Substitutions in an antibody Fv against an Asgard glutaredoxin family protein

The binder covers a highly charged surface of a glutaredoxin family protein from the Asgard group of archaea. This surface runs from a helix and the loop after it, across a strand, to a second helix. The binder is an antibody Fv, and each chain is numbered sequentially, without an antibody numbering scheme. All structures, and all verdicts on whether binding rises, falls or holds, come from computation rather than experiment.

Target sequence, possibly one domain of the protein: MHENLDFVKEDGEKNPCDIQVYALSTCGFCKRGLDFLRNNKITFRYIYVDQLKPDQRMKIKRDLRDKFEERLGFPFVVIDGGDKVLVGFTENKWKVAFLEA

Starting design: VH: EVQLQESGPSLVKPSQTLSLTCSVTGVSINSHHRNWIRKFPGNKFEYMGYINSWGEAYYNPSLKSRISFTRDTSKNQFYLKLNSVTTEDTATYYCAILKFGIWGAGTTVTVSS VL: DVVMTQSPVSLPVSLGDQASISCRSSQSLLDEDFPIELHWFLQKPGQSPKLLIYKVSNRASGVPDRFSGSGSGTDFTFKISRVEAEDLGVYFCFQKSHSPYTFGGGTKLEIK

Predicted structure:
């Protein structure tokens, strides 16, 4: 999703699923979520939505809410092209999604 | 192409629990809200609620004390239970993926002695 | 709950007539950041509801251009420029802007 954007890829030892993180650069929960992936050595890609132009940022927010119907919150994680989404960092859900699947 | 089909009893006695299944065929769309809606006699629709990709359910407050949604992703199914039914629960029940405007055919449930 | 009021309840037409259906919400559906979630469905006898118009004015895939929607705030309108026999049935407006989601009471489009 949004494959025309410059997502930053971080390679890890594990690649359990396709992980696409929409984050804010100033958000503590986003830092915790990205660090969770790093600390568990999981391959993922991310983008800081707050560093994009305002019209791009609003379009991404509208596209995410429109496609997934979830309340927007960050980090917003799209798994396997949209099979599941995670809204916000919740350690238990992230363990289930990335470590226990 | 995604298709939805409701199944369950057509007749339920008052005070019993109504249990319905929605079966999804074609491409699985577990990432979208799966909705339950009912239509009463007289063309009155009531939105009942949805279940999300994590199995978390959100209910119309009018039904919150009596209703539960669950799902089984391995079977591409999701479920409705409505406890303590009365004749006022007589309706046609639909499952739907409202994002795409996809509705099941509907199943008519009559609550009667 | 947001009450959705449709008028008229019944709309008799001749084939080829223009038809207009009103839907009014008891609360504004405006949102600062997101499109209004006001939708229109048709249900023909013995059939599932069919989405026609989503987010006020967008035609769903495969819906002919004789169908249109407009409005904002609390007042919404659905129009058919020239009624065809296949258009007969009951039309419903539906809002997803406020929980719980609510439907209008329906407008039956029928032959005079």
């Amino acid at each position: 999703m949004h494959e025309n954007l410059d997502f930053v890829k971080e390679d890890g030892e594990k690649n359990p699923c396709d992980i696409q993180v929409y984050a804010l650069s100033t958000c503590g929960f986003c830092k915790r979520g990205l660090d969770f992936l790093r600390n568990n050595k999981i391959t993922f890609r991310y983008i800081y939505v707050d560093q994009l132009k305002p019209d791009q940022r609003m379009k991404i927010k509208r596209d995410l809410r429109d496609k997934f119907e979830e309340r927007l919150g960050f980090p917003f994680v799209v798994i396997d092209g949209g099979d599941k989404v995670l809204v916000g960092f919740t350690e238990n859900k992230w363990k289930v999604a990335f470590l226990e699947a | 192409e995604v298709q939805l089909q409701e199944s369950g009893p057509s007749l339920v006695k008052p005070s019993q629990t109504l249990s319905l299944t929605c079966s999804v065929t074609g491409v699985s769309i577990n990432s979208h809200h799966r909705n339950w809606i009912r239509k009463f006699p007289g063309n009155k629709f009531e939105y009942m609620g949805y279940i999300n990709s994590w199995g978390e359910a959100y209910y119309n407050p009018s039904l919150k004390s009596r209703i539960s949604f669950t799902r089984d992703t391995s079977k591409n199914q999701f479920y409705l239970k409505l406890n303590s039914v009365t004749t006022e629960d007589t309706a046609t029940y639909y499952c739907a993926i409202l994002k795409f405007g996809i509705w099941g055919a509907g199943t008519t449930v009559t609550v009667s002695s | 709950d947001v009450v959705m009021t449709q008028s008229p309840v019944s709309l008799p037409v001749s084939l080829g007539d223009q038809a207009s259906i009103s839907c009014r919400s008891s609360q504004s559906l405006l949102d600062e950041d997101f499109p209004i979630e006001l939708h229109w469905f048709l249900q023909k006898p013995g059939q599932s509801p069919k989405l026609l118009i989503y987010k006020v004015s967008n035609r769903a895939s495969g819906v002919p251009d004789r169908f249109s929607g407009s409005g904002s705030g609390t007042d919404f309108t659905f129009k058919i420029s020239r009624v065809e026999a296949e258009d007969l049935g009951v039309y419903f407006c539906f809002q997803k802007s406020h929980s719980p989601y609510t439907f209008g009471g329906g407008t039956k489009l029928e032959i005079k």

Each trial alters the reference, meaning the best design so far, and is compared with it. The starting design is the first reference. Below, binder residues are marked heavy-chain or light-chain, and unmarked residues belong to the target.

Trial 1. Heavy-chain S53N is predicted to be harmful. The serine, in CDR-H2, makes no lasting contact with the target, yet with asparagine the model cannot place the antibody reliably. No lost bond explains this, and the reference stands.

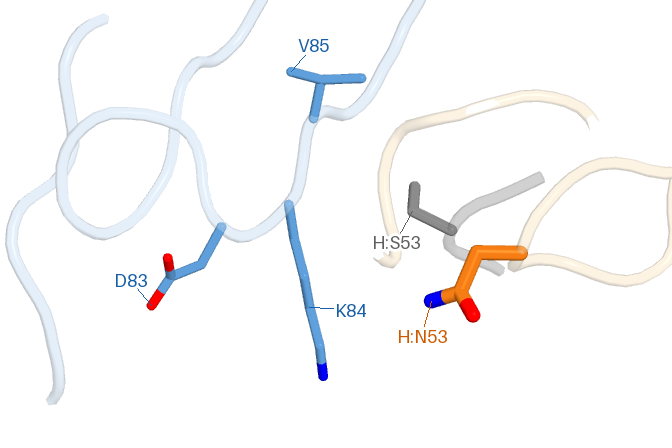
Heavy-chain S53N near D83, K84 and V85, with the old side chain gray, the new one orange and target residues blue. The close-ups each come from a single predicted structure, whose polar contacts are dashed; only those that persist from model to model count as bonds in the text.

Trial 2. With light-chain K96D, the design is less likely to bind, by the model. This CDR-L3 lysine forms a salt bridge with E69, and the variant has no dependable pose. Aspartate would bring a negative charge toward another negative charge, a plausible reason. The lysine stays.

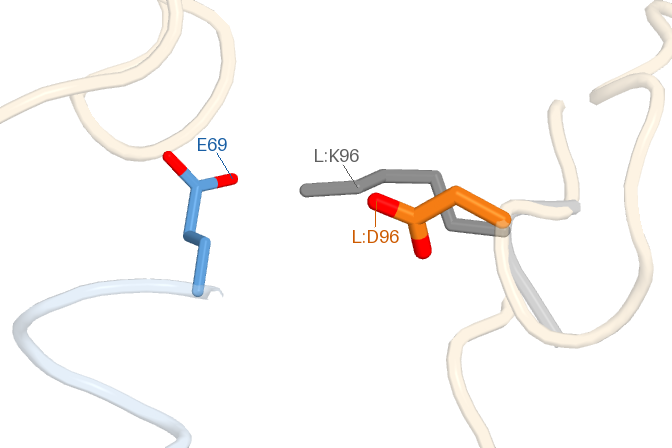
Light-chain K96D and E69, with the variant laid onto the earlier design's pose.

Trial 3. Heavy-chain S31D + heavy-chain K99V + light-chain K55G is predicted to hurt binding. In the reference, heavy-chain S31 hydrogen-bonds to the G82 backbone, both lysines form salt bridges with D66, and heavy-chain K99 also touches the D66 backbone and E69. The variant's placement is uncertain. Removing positive charge from an acidic patch may be responsible, but the substitutions cannot be judged separately, and all are dropped.

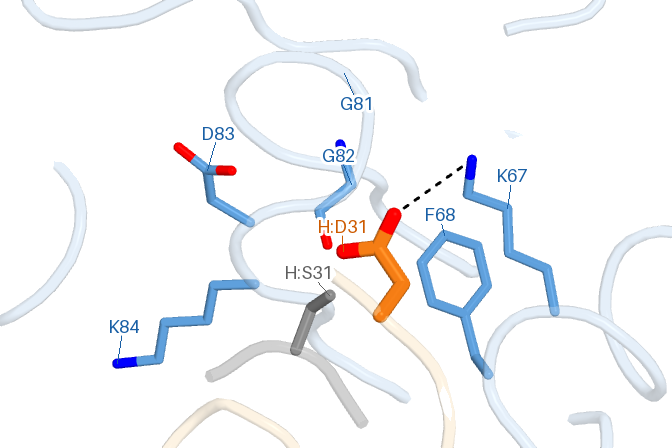
Heavy-chain S31D with K67, F68, G82, D83 and K84.

Trial 4. The model rates heavy-chain N52L + heavy-chain W54F + light-chain K96L as less likely to bind. Heavy-chain N52 only grazes E70, but heavy-chain W54 lies against K84, V85 and L86 and hydrogen-bonds to the V85 backbone. Phenylalanine lacks tryptophan's ring NH, and leucine cannot replace the light-chain salt bridge to E69. Either loss could contribute to the unsettled pose, and the reference is kept.

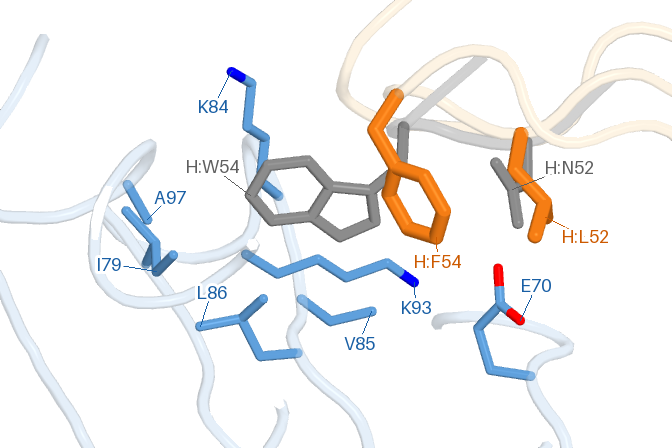
Heavy-chain W54F and N52L with E70, K84, V85, L86 and K93, laid onto the earlier design's pose.

Trial 5. Heavy-chain S28P + heavy-chain S53L + light-chain F34D comes out as harmful in the prediction. Neither serine holds a steady contact, whereas light-chain F34, in CDR-L1, rests against R62, R65 and L72. Aspartate might seem suited to arginines, but it gives up the ring's broad nonpolar surface. With no reliable pose and several changes at once, the cause stays open and the set is discarded.

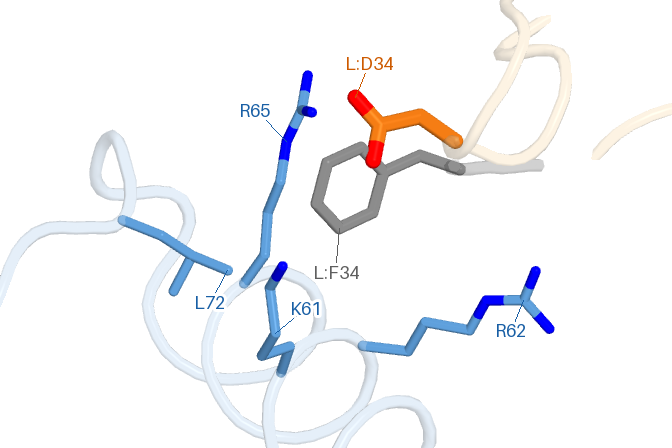
Light-chain F34D with K61, R62, R65 and L72, laid onto the earlier design's pose.

Trial 6. Heavy-chain H33Y lowers the modelled likelihood of binding. This CDR-H1 histidine lies against E69, bonds to it through its own backbone, and hydrogen-bonds to E70. With tyrosine, no clear arrangement emerges. The longer side chain may not fit where histidine meets these glutamates, and histidine is retained.

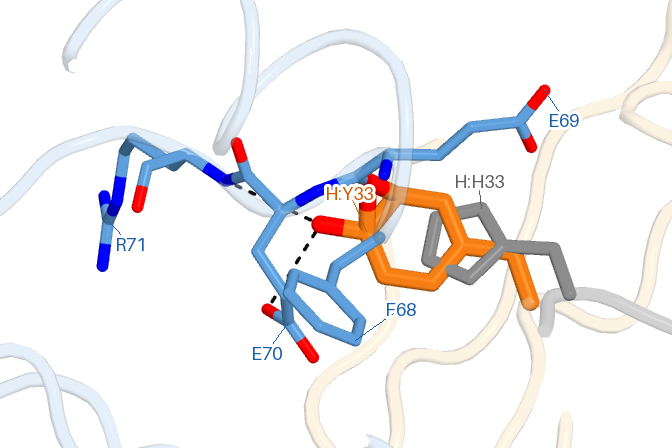
Heavy-chain H33Y beside F68, E69, E70 and R71.

Trial 7. Heavy-chain S53L, now alone, is predicted to be harmful. The serine has no regular partner to lose, but the leucine variant cannot be positioned with confidence, so the contacts offer no explanation. This substitution could account for some of the loss in trial 5. The reference is unchanged.

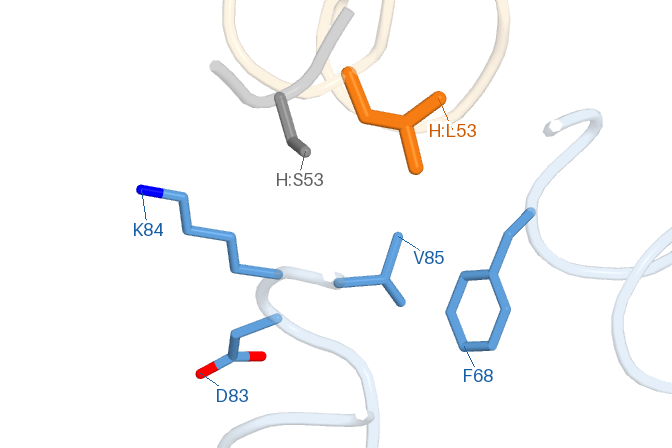
Heavy-chain S53L near F68, D83, K84 and V85.

Trial 8. Light-chain F34Y is predicted to be harmless, leaving the design about level. Tyrosine keeps the contact with R65, gives up R62 and L72, and touches and hydrogen-bonds to D66. Elsewhere, light-chain D31 gains a salt bridge with R65, and heavy-chain H33 a hydrogen bond to the E69 backbone. Gains and losses appear to cancel, so the reference keeps phenylalanine.

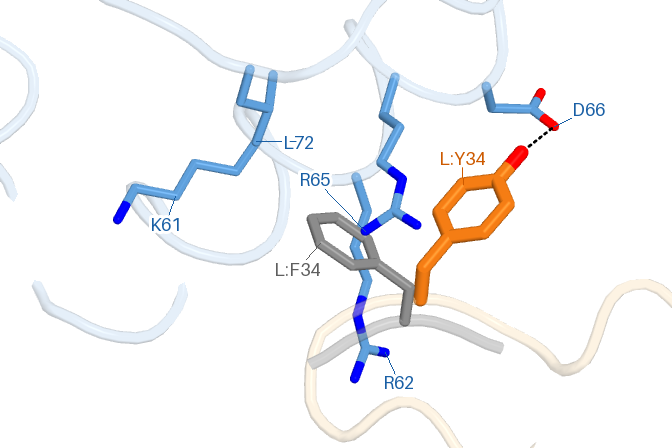
Light-chain F34Y among K61, R62, R65, D66 and L72.

Trial 9. Heavy-chain H33R + heavy-chain E56Q + light-chain F34Y makes binding less likely, by the model. The pose becomes doubtful, and since the tyrosine was tolerated alone, suspicion falls on the heavy-chain pair. Arginine complements E69 and E70 in charge but differs from histidine in shape, while glutamine cannot keep the salt bridge from heavy-chain E56 to K93. None is adopted.

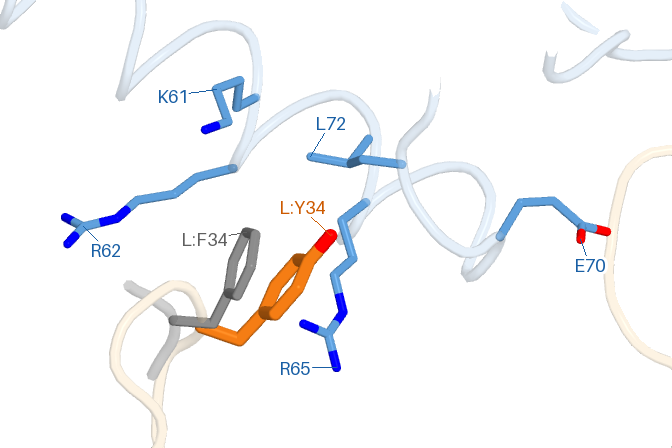
Light-chain F34Y with K61, R62, R65, E70 and L72, laid onto the earlier design's pose.

Trial 10. The prediction for light-chain D33F is unfavorable. This CDR-L1 aspartate touches M58, and its backbone hydrogen-bonds to R62. A ring might be expected to suit the methionine, yet the complex does not settle into a trustworthy pose. A small acidic residue probably fits this basic helix better, and aspartate stays.

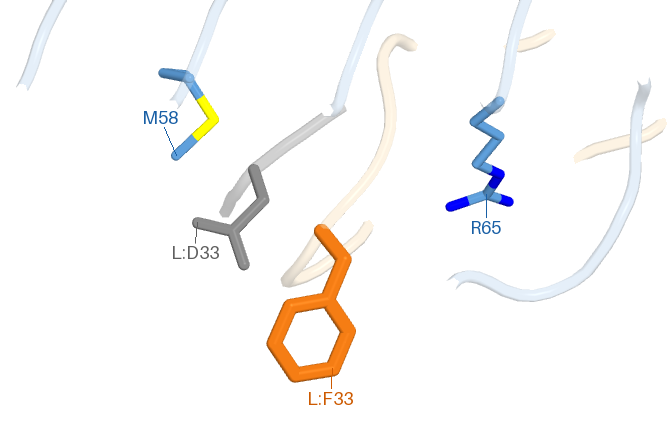
Light-chain D33F with M58 and R65, laid onto the earlier design's pose.

Trial 11. Light-chain D33M is predicted to be harmful. Methionine is more flexible than phenylalanine, but again the antibody's position is unclear. Both replacements add bulk and remove negative charge near K61, R62 and R65, so either property could matter. The starting design remains the reference.

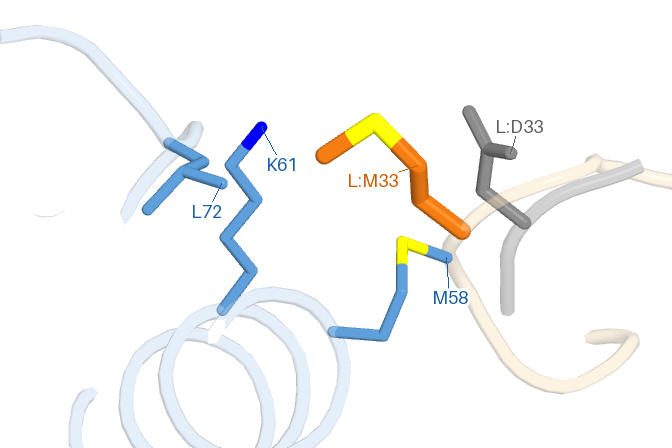
Light-chain D33M near M58, K61 and L72.

Trial 12. With heavy-chain S53W, the design is far more likely to bind, by the model. Where serine had no steady partner, tryptophan lies against K84. Heavy-chain I29 now touches D83, and the heavy-chain N30 backbone hydrogen-bonds to that residue. In exchange, heavy-chain H32 loses its bond to the K67 backbone, heavy-chain W54 leaves K84, and heavy-chain K99 loses its salt bridge with D66. A flat ring may cover the lysine's hydrocarbon stem as asparagine and leucine cannot, helping seat CDR-H1 along the strand. This variant becomes the reference.

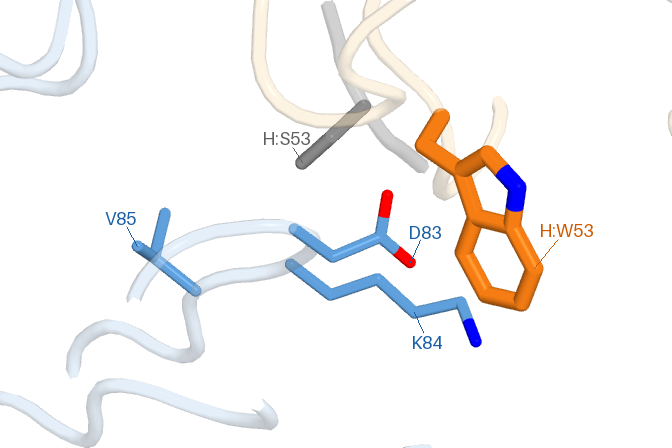
Heavy-chain S53W beside D83, K84 and V85.

Trial 13. Heavy-chain S31T is predicted to be very harmful. In the new reference, the serine hydrogen-bonds to the backbones of G82 and D83 and touches K84. Threonine touches F68, K84 and V85 but loses those bonds, and heavy-chain I29 and N30 lose contacts with D83. New contacts from heavy-chain H32 to E69 and light-chain F34 to L72 do not compensate. The extra methyl group seems to push the loop off the strand, so serine stays.

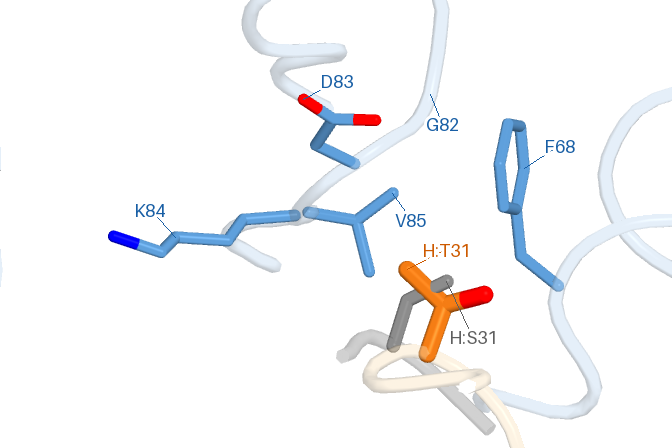
Heavy-chain S31T among F68, G82, D83, K84 and V85.

Trial 14. Heavy-chain N30Y + H33N + K99Y leaves the design far less likely to bind, by the model. In the reference, these residues hydrogen-bond to D83, to E69 and E70, and to the D66 backbone, respectively. The variant has no credible pose. Disturbing the strand contact and the acidic patch together is a likely cause, though no single substitution can be blamed. The reference holds.

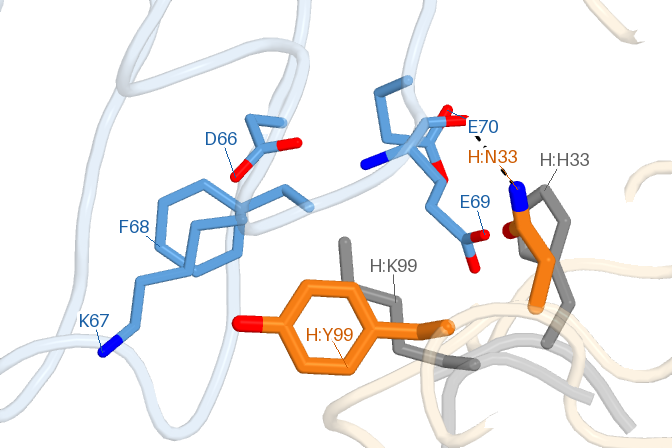
Heavy-chain K99Y and H33N with D66, K67, F68, E69 and E70.

Trial 15. Heavy-chain N30L brings a large predicted loss. Asparagine engages D83 through both backbone and side chain. Leucine keeps only the backbone-to-backbone bond with D83 and touches K84. Heavy-chain I29 leaves D83, and heavy-chain K99 leaves K67, although it regains its D66 salt bridge and heavy-chain H32 bonds to E69. The polar amide appears to help secure the loop, and it is kept.

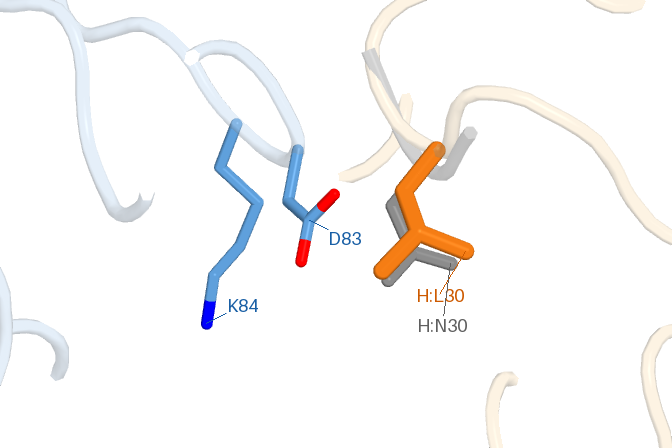
Heavy-chain N30L with D83 and K84.

Trial 16. Heavy-chain S28W + heavy-chain W53Y + light-chain F34L is predicted to be helpful. Heavy-chain W28 only brushes D83, as the serine did, and heavy-chain Y53 preserves an aromatic contact with K84. Light-chain L34 keeps R65 but gives up R62. Heavy-chain K99 also loses touch with K67, and light-chain D33 with M58. These contacts do not explain the gain, and no one substitution earns the credit. All three enter the reference.

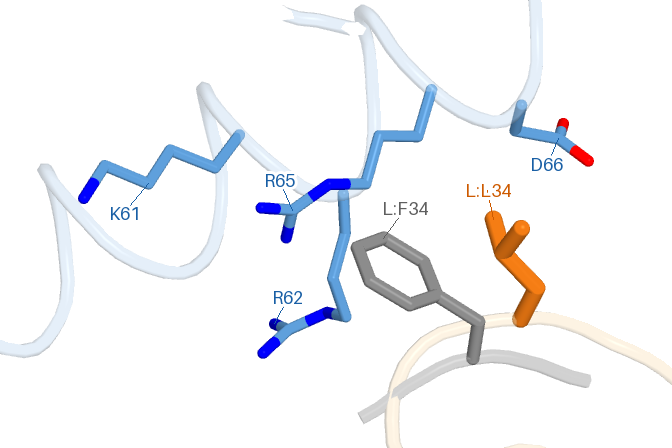
Light-chain F34L with K61, R62, R65 and D66.

Trial 17. For heavy-chain H33N + heavy-chain Y53K + light-chain D33S, the model makes binding much less likely. The histidine's contacts with E69 and E70 are disturbed, a lysine replaces the ring beside K84, and serine cannot keep the salt bridge that light-chain D33 now makes with R65. Any of these could underlie the indeterminate pose, and the reference stays as it is.

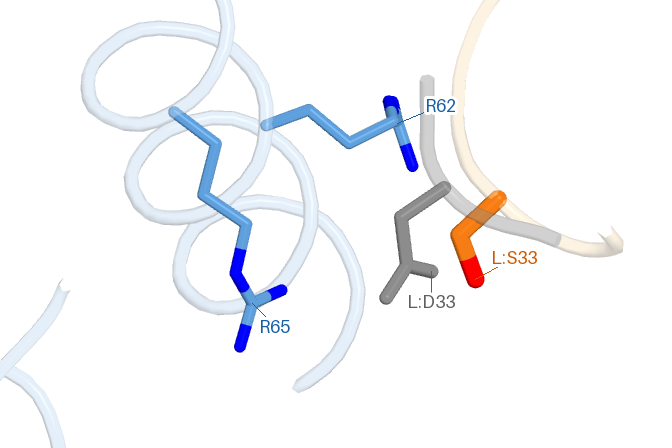
Light-chain D33S with R62 and R65, laid onto the earlier design's pose.

Trial 18. Light-chain S97L makes the design more likely to bind, by the model. Neither serine nor leucine at this CDR-L3 position has a steady target contact. However, light-chain D31 and E32 gain salt bridges with R65 and K61, respectively, and heavy-chain K99 gains a hydrogen bond to the K67 backbone. The effect is presumably indirect, perhaps through the shape of neighboring loops. The substitution is carried forward.

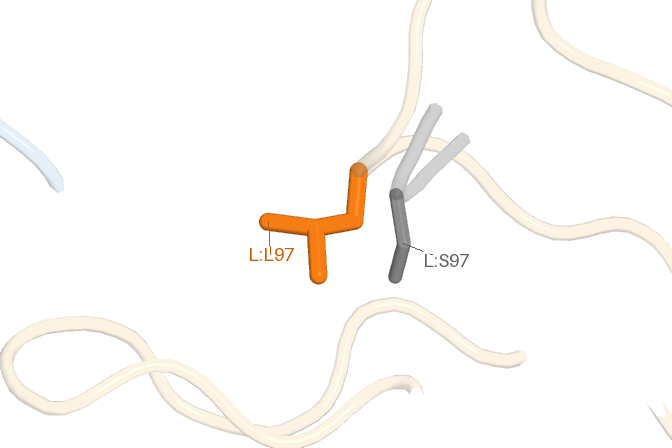
Light-chain S97L, with no target residue close enough to be drawn.

The trial 18 design is the best overall, carrying heavy-chain S28W + S53Y and light-chain F34L + S97L. It is predicted to be far more likely to bind than the starting design, and its interface is modelled with confidence.

Final design: VH: EVQLQESGPSLVKPSQTLSLTCSVTGVWINSHHRNWIRKFPGNKFEYMGYINYWGEAYYNPSLKSRISFTRDTSKNQFYLKLNSVTTEDTATYYCAILKFGIWGAGTTVTVSS VL: DVVMTQSPVSLPVSLGDQASISCRSSQSLLDEDLPIELHWFLQKPGQSPKLLIYKVSNRASGVPDRFSGSGSGTDFTFKISRVEAEDLGVYFCFQKLHSPYTFGGGTKLEIK

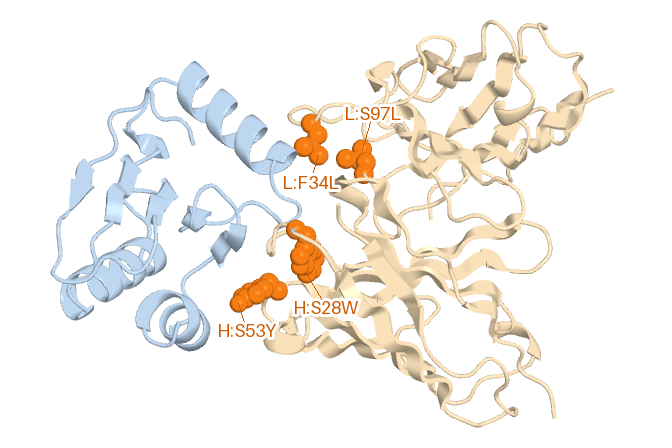
The whole final complex, with the target pale blue, the binder pale orange and side chains that differ from the start as orange spheres.

Along the target's strand, the predictions favor small polar residues at heavy-chain N30 and S31, bonding to G82 and D83, and an aromatic ring at heavy-chain position 53 against K84. Beside them, the final design keeps heavy-chain W54, which bonds to the V85 backbone and covers L86, K93, V96 and A97, and heavy-chain E56, which pairs with K93. Neither of those was varied alone.

At the acidic patch of D66, E69 and E70, the favored designs offer positive charges and hydrogen-bond donors: light-chain K55 and K96, and heavy-chain H33 and K99. At the basic helix, they offer acidic light-chain D31, E32 and D33 to K61 and R65. Light-chain position 34 accepts phenylalanine, tyrosine or leucine against R65, and leucine is favored at light-chain position 97 despite making no steady contact.

The predictions argue against reversing the charge facing E69, putting large nonpolar residues at light-chain position 33, and using asparagine or leucine at heavy-chain position 53. They also disfavor leucine, threonine and tyrosine at heavy-chain positions 30, 31 and 33, respectively, where even a modest change appears to upset closely fitted hydrogen bonds.